The target is the medium subunit of propanediol dehydratase from Actinomycetes. The site addressed here combines strand residues, neighbouring loops and part of a helix, and the binder is a helical minibinder of 94 residues.

Target sequence: MTGPGERPAVLVHRQRGAPPEVLREVCAGVEEEGVPVEVVDAPDGLTATALAHAAAQASRLEVGIGVDAAGATAVHHAKLPVDRPPATGRAEATAPDRRRIGRTGARVVKNLPLD

Starting binder sequence: SSSDEEDDIAEFREFFKRLAKAAEEAYRRALREGKSEETVRRLRELYEEIKRIANMSEEELRRLNESEGGLNNLGLKAAALLSRLEVAIEEALQ

A model of the two together, with the target as the first chain:
């Protein structure tokens, strides 16, 4: 829920099959850093890295997160080369690692030291 | 492999060099246009920080990049500096 005067949000582009538990942990990681998050549906056939880069390009914060149908994740920045995501997570990552992906995205936005 | 890692390090070095060039241009433009002392100082400090990284040896960059758990520390550093530079440039365009 974003309106006039609210802080811009980190976008999470997710494919239809993205596991709900992965999305929950990623979004919780962003939110616990105090950064708004918005989830957007994305097309099939893209890697988590490509999803994250597109999300970064769509966000005013220029940071985005991708979650593919298998549950793989990536954090990206709009100005970085697409094949060089700052952080990734495997589909079989643990819940704490999924939460860390969200925190990493938020911390890039805040320019804070990263875990 | 060390060959793949060396390619990654070299690519980030070139990226930081390009970023330093962008920061230098923003800094010099702020000087020419007579922007506030705070704006000029912020851009100068960003330029100098980015330039220092761009001039690091491959060994120094490799040490910065050492990480575990899916983190690309040079990528994270690049993203953070890009964000800071963009904010500084946006402020300077006022």

All structures are computed, and each edit's effect is inferred from the modelled interface rather than measured. Every mutant is made from, and compared with, the best design so far, called the template.

In the starting design, binder helix 1 meets target L80 and R84. The binder loop preceding helix 4 forms backbone hydrogen bonds with target P86 and T88, and helix 4 lies across target H77, K79 and L80, also reaching N111. Both chains have an arginine at position 84.

The first mutant, A79→L in binder helix 4, ranks far lower than the starting design. The alanine rests against target H77, whereas the leucine mutant has no reliably predicted position on the target. A branched side chain probably needs more room than this spot offers.

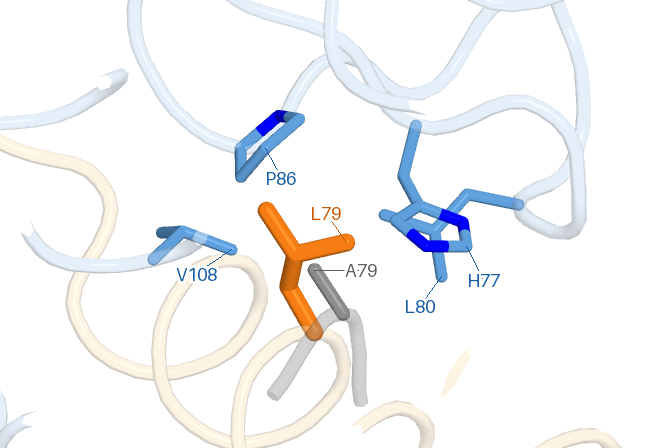
Binder edit A79→L with target H77, L80, P86 and V108, showing the old side chain in gray, the new one in orange and target residues in blue. In every panel, a dashed line is a polar contact in that particular model; the description keeps to bonds found in a majority of the models.

With G69→L and G75→M together, predicted affinity decreases. In the template, loop residue G69 grazes target T88, and G75 in helix 4 lightly contacts target L80 and P86. The mutant's placement is uncertain. Added bulk or lost backbone freedom could be responsible, and the effects of the two edits cannot be separated.

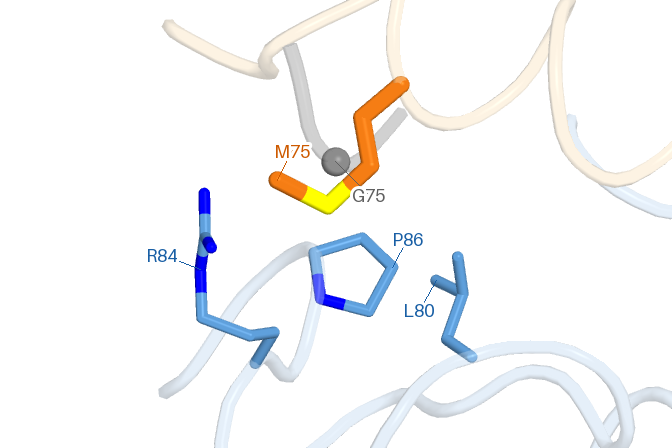
Binder edit G75→M with target L80, R84 and P86.

The mutant combining A80→S and S83→Q ranks much lower. On helix 4 of the template, A80 only brushes target V108 and N111, while S83 hydrogen-bonds to target H77. Glutamine can also form hydrogen bonds, but may be too long for this position. No dependable complex is predicted, and the added polarity at binder position 80 could also contribute.

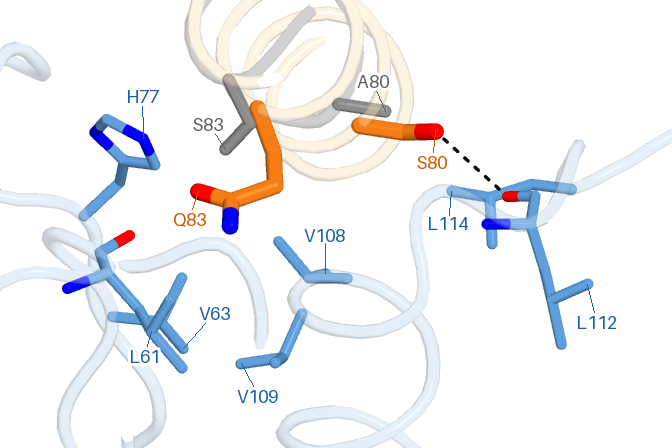
Binder edits S83→Q and A80→S with target V63, H77, V108, V109 and L112.

G75→K decreases predicted affinity sharply. The glycine lies beside target L80 and P86, and with lysine in its place the binder has no well-defined docking. Having no side chain may let helix 4 approach this nonpolar patch closely, which would also fit the result for the mutant containing methionine here.

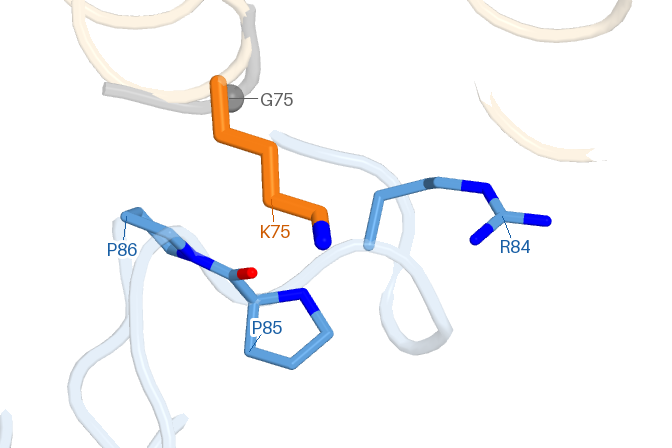
Binder edit G75→K with target R84, P85 and P86.

In helix 1, F15→N ranks far below the template. The phenylalanine ring lies against target L80, a hydrophobic pairing that a small polar amide is poorly suited to replace. The mutant yields no trustworthy complex, so loss of this packing is a likely explanation, although an effect on the binder's own fold is also possible.

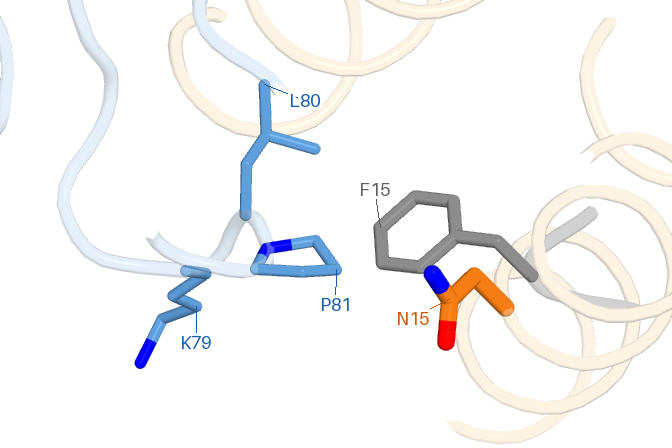
Binder edit F15→N with target K79, L80 and P81.

A large decrease in predicted affinity follows A80→Y. The alanine makes only marginal contact with target V108 and N111, and the tyrosine mutant cannot be placed with confidence. Light contact need not mean spare room, and an aromatic ring may hold helix 4 away from the target.

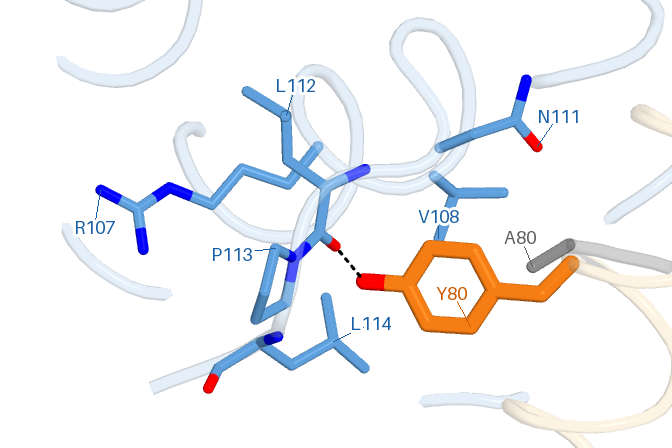
Binder edit A80→Y with target R107, V108, N111 and L112.

The pair F12→Y and N72→L ranks far lower. Binder F12 in helix 1 leans on target R84, and loop residue N72 both packs against target P86 and shares a backbone hydrogen bond with it. Leucine retains the backbone groups for that bond but might alter the loop's shape, while tyrosine adds a hydroxyl that must be accommodated. The mutant's binding geometry is unresolved, and neither edit can be singled out.

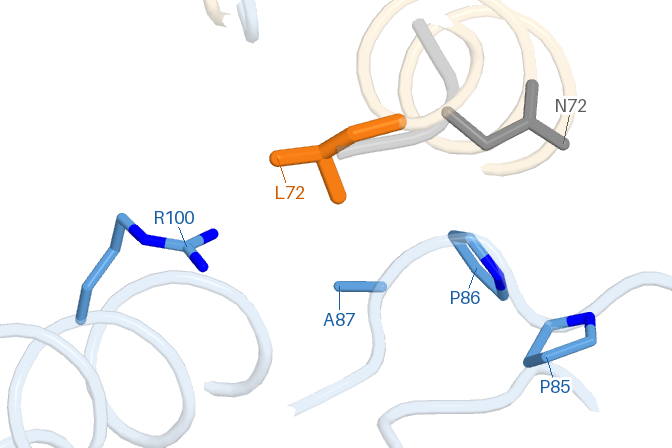
Binder edit N72→L with target P85, P86, A87 and R100.

Predicted affinity decreases with S83→R. Serine offers target H77 a hydrogen bond from close to the helix backbone, whereas arginine carries its charged group on a long chain. No convincing arrangement emerges for the mutant. As with glutamine at this position, excess length is a plausible cause.

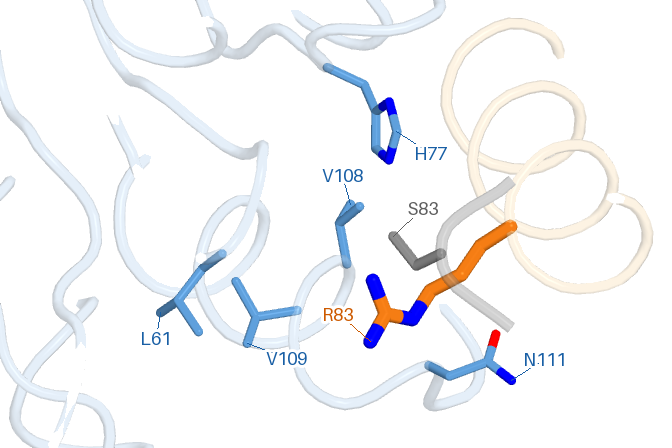
Binder edit S83→R with target L61, H77, V108, V109 and N111.

A79→S places the design much lower in the ranking. The edit adds just a hydroxyl to the methyl group that meets target H77, yet the complex is no longer predicted reliably. Burying that hydroxyl without a partner may be costly. Taken with the leucine result, this suggests that binder position 79 needs to be both small and nonpolar.

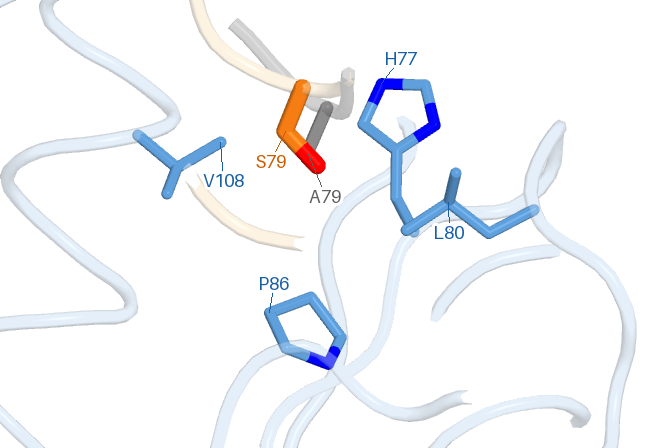
Binder edit A79→S with target H77, L80, P86 and V108.

The binder edit R84→T, in helix 4, greatly decreases predicted affinity. The arginine lies against target N111, and the threonine mutant has no settled position. Threonine may be too short to keep that contact, and its β-branched side chain is also less favorable in a helix. The starting design remains the template.

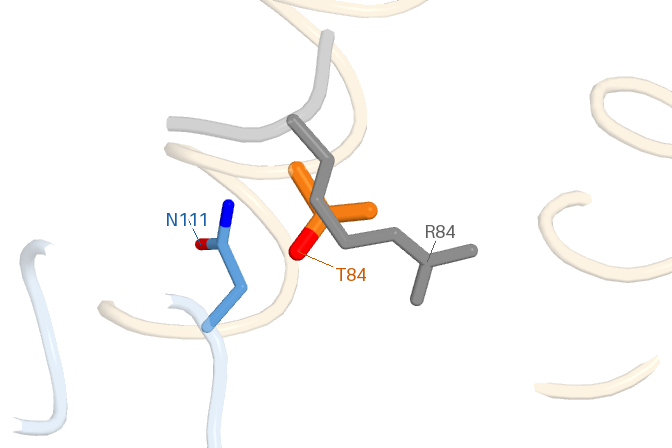
Binder edit R84→T with target N111.

D8→E, in helix 1, greatly increases predicted affinity. The aspartate forms a salt bridge with target R84, whereas the glutamate packs against the same residue. The edit keeps the negative charge and adds a methylene group, which may fit better alongside the arginine, although this change in contact does not by itself explain so large a gain. The mutant becomes the template, and E8 is carried forward.

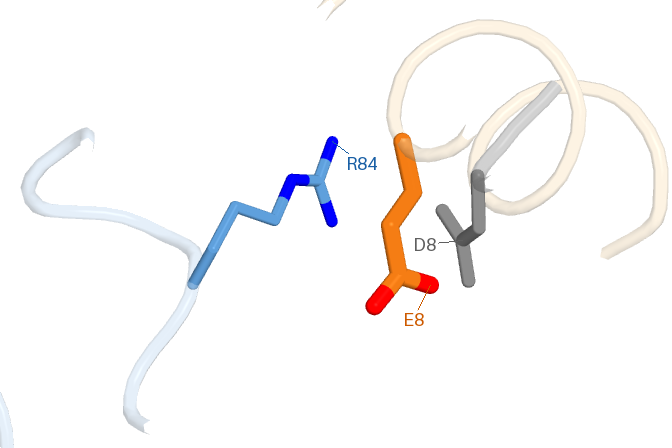
Binder edit D8→E with target R84.

Adding N73→P and E86→K, both in helix 4, gives a mutant that ranks far higher. Binder E86 forms a salt bridge with target K79, but also sits near the like charge of target E62. The lysine instead lies against E62 and hydrogen-bonds to the backbone of target R60, plausibly replacing repulsion with attraction. Binder position 73 has no persistent target contact before or after, though proline may stabilize the start of the helix.

The gain comes despite the loss of a backbone hydrogen bond from binder G69 to target R100, and of binder L71's packing against target A87 and R100. Neither edit is tested alone, so the credit belongs to the pair. Both join E8 in the template.

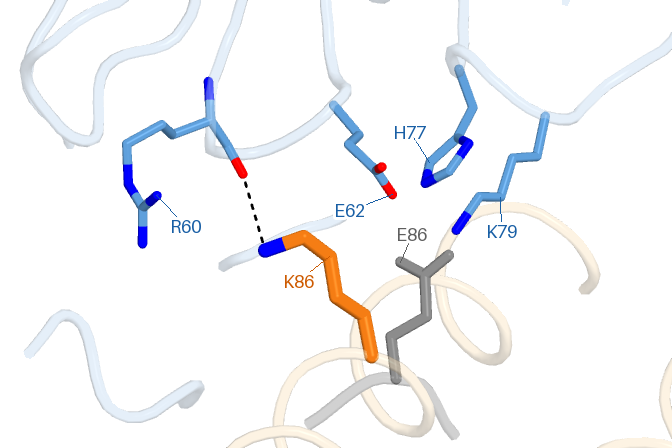
Binder edit E86→K with target R60, E62, H77 and K79.

Against this template, A79→F with A80→E ranks much lower. Binder A79 contacts target H77 and V108, and phenylalanine extends that reach to V63, P86 and T104. Binder A80 skims target V108, while the glutamate finds no stable partner. Among other shifts, binder V87 gains contact with target N111, and binder K86 loses its packing against target E62. Broader contact is thus no guarantee of a better rank: the ring may displace the helix, the carboxylate may be ill suited beside a valine, or both.

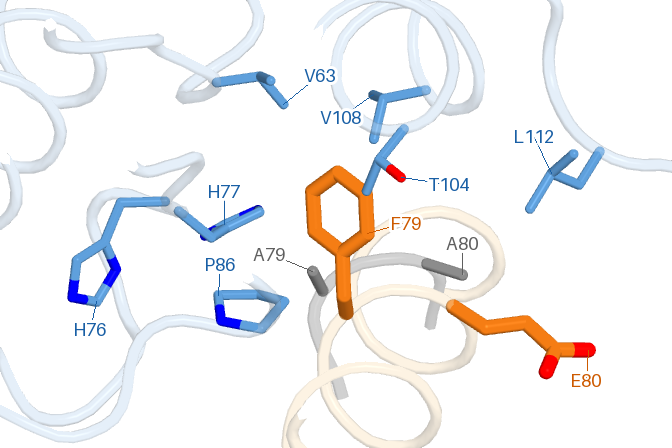
Binder edits A79→F and A80→E with target V63, H77, P86, T104 and V108.

Predicted affinity decreases steeply when F15→Y is combined with L82→Y. In helix 1, the tyrosine keeps phenylalanine's contact with target L80. In helix 4, L82 spans target H77, K79 and L80, but its replacement no longer engages L80. Binder A79 also loses contact with target V108, and binder K86 loses its hydrogen bond to target R60. These changes suggest that helix 4 is seated less well, though either edit could contribute.

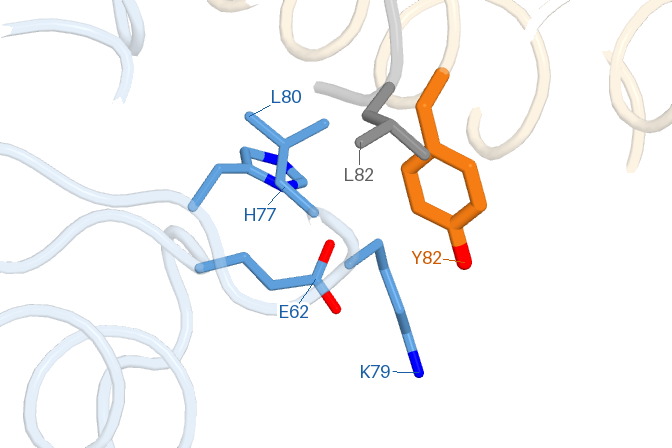
Binder edit L82→Y with target E62, H77, K79 and L80.

E91→M leaves predicted affinity essentially unchanged. The glutamate, near the end of helix 4, only just reaches target P113, and methionine makes no lasting contact with the target. The position appears too peripheral for this exchange of a charged side chain for a nonpolar one to matter. The template keeps E91.

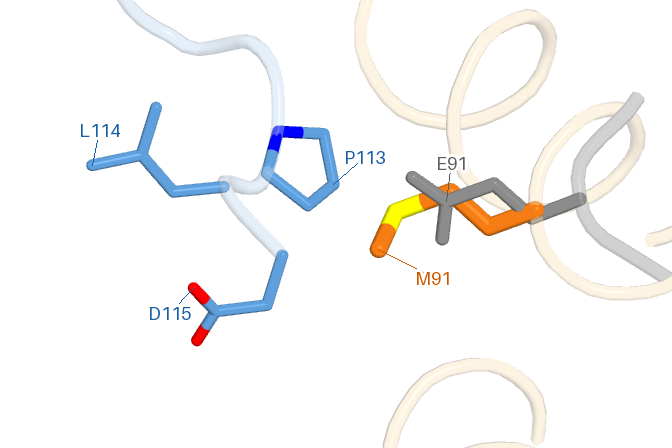
Binder edit E91→M with target P113, L114 and D115.

The mutant carrying E8→K and L82→F ranks far lower. In the template, E8 lies along target R84, and L82 fits against target H77, K79 and L80, but the mutant's contacts cannot be assigned with confidence. Lysine would bring a positive charge toward the arginine, and phenylalanine, like tyrosine, may be the wrong shape for the leucine's place. Either effect could account for the result.

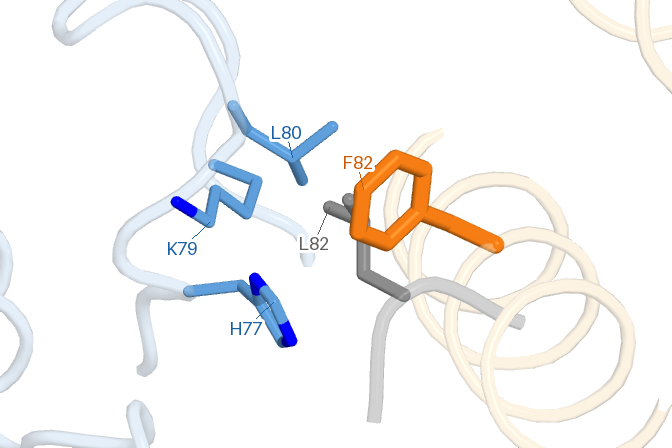
Binder edit L82→F with target H77, K79 and L80.

S83→K produces a large decrease in predicted affinity. In this template the serine makes only glancing contacts with target V63, H77, V108, V109 and L112, and the lysine mutant gives no reliable complex. These largely nonpolar surroundings probably leave little room for a long polar side chain, consistent with the glutamine and arginine mutants.

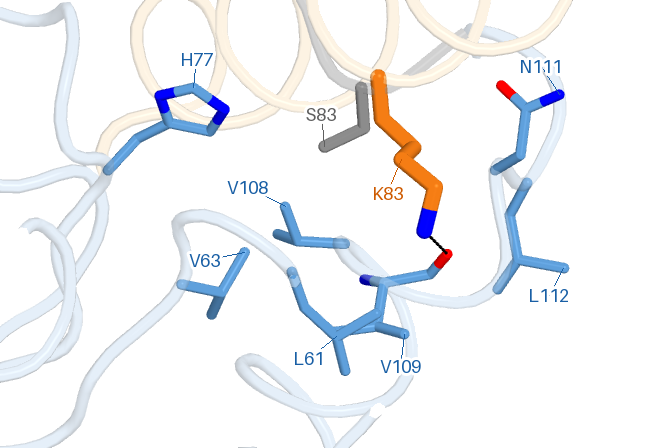
Binder edit S83→K with target V63, H77, V108, V109 and L112.

The best design overall carries D8→E, N73→P and E86→K. It ranks far higher than the starting design, and its interface is predicted with confidence.

Final binder sequence: SSSDEEDEIAEFREFFKRLAKAAEEAYRRALREGKSEETVRRLRELYEEIKRIANMSEEELRRLNESEGGLNPLGLKAAALLSRLKVAIEEALQ

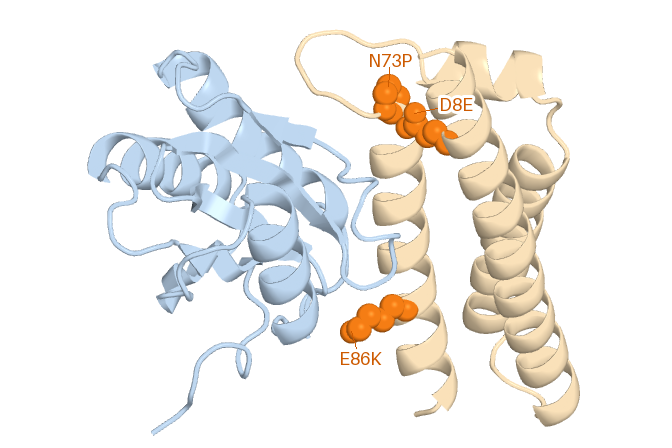
The whole final complex, with the target in pale blue, the binder in pale orange and the side chains that differ from the start as orange spheres.

For this target, the predictions favor a helix that presents small side chains to the surface around target H77, P86 and V108: glycine at binder position 75, alanine at 79 and 80, and serine at 83. Hydrophobic binder residues surround them, with L76 against target P86, L82 across target H77, K79 and L80, V87 against target L112 and P113, and F15 against target L80. Binder G70 and N72 add backbone hydrogen bonds to target T88 and P86.

Among the charged positions, the predictions favor glutamate at binder position 8, which joins binder E11 and F12 around target R84, and arginine over threonine at binder position 84. They also favor lysine at binder position 86, facing target E62 and the R60 backbone, in combination with proline at binder position 73. The changes they disfavor are bulky or long side chains at binder positions 75, 79, 80 and 83, small polar replacements for binder F15 or A79 and, on the evidence of paired edits only, an aromatic ring in place of binder L82.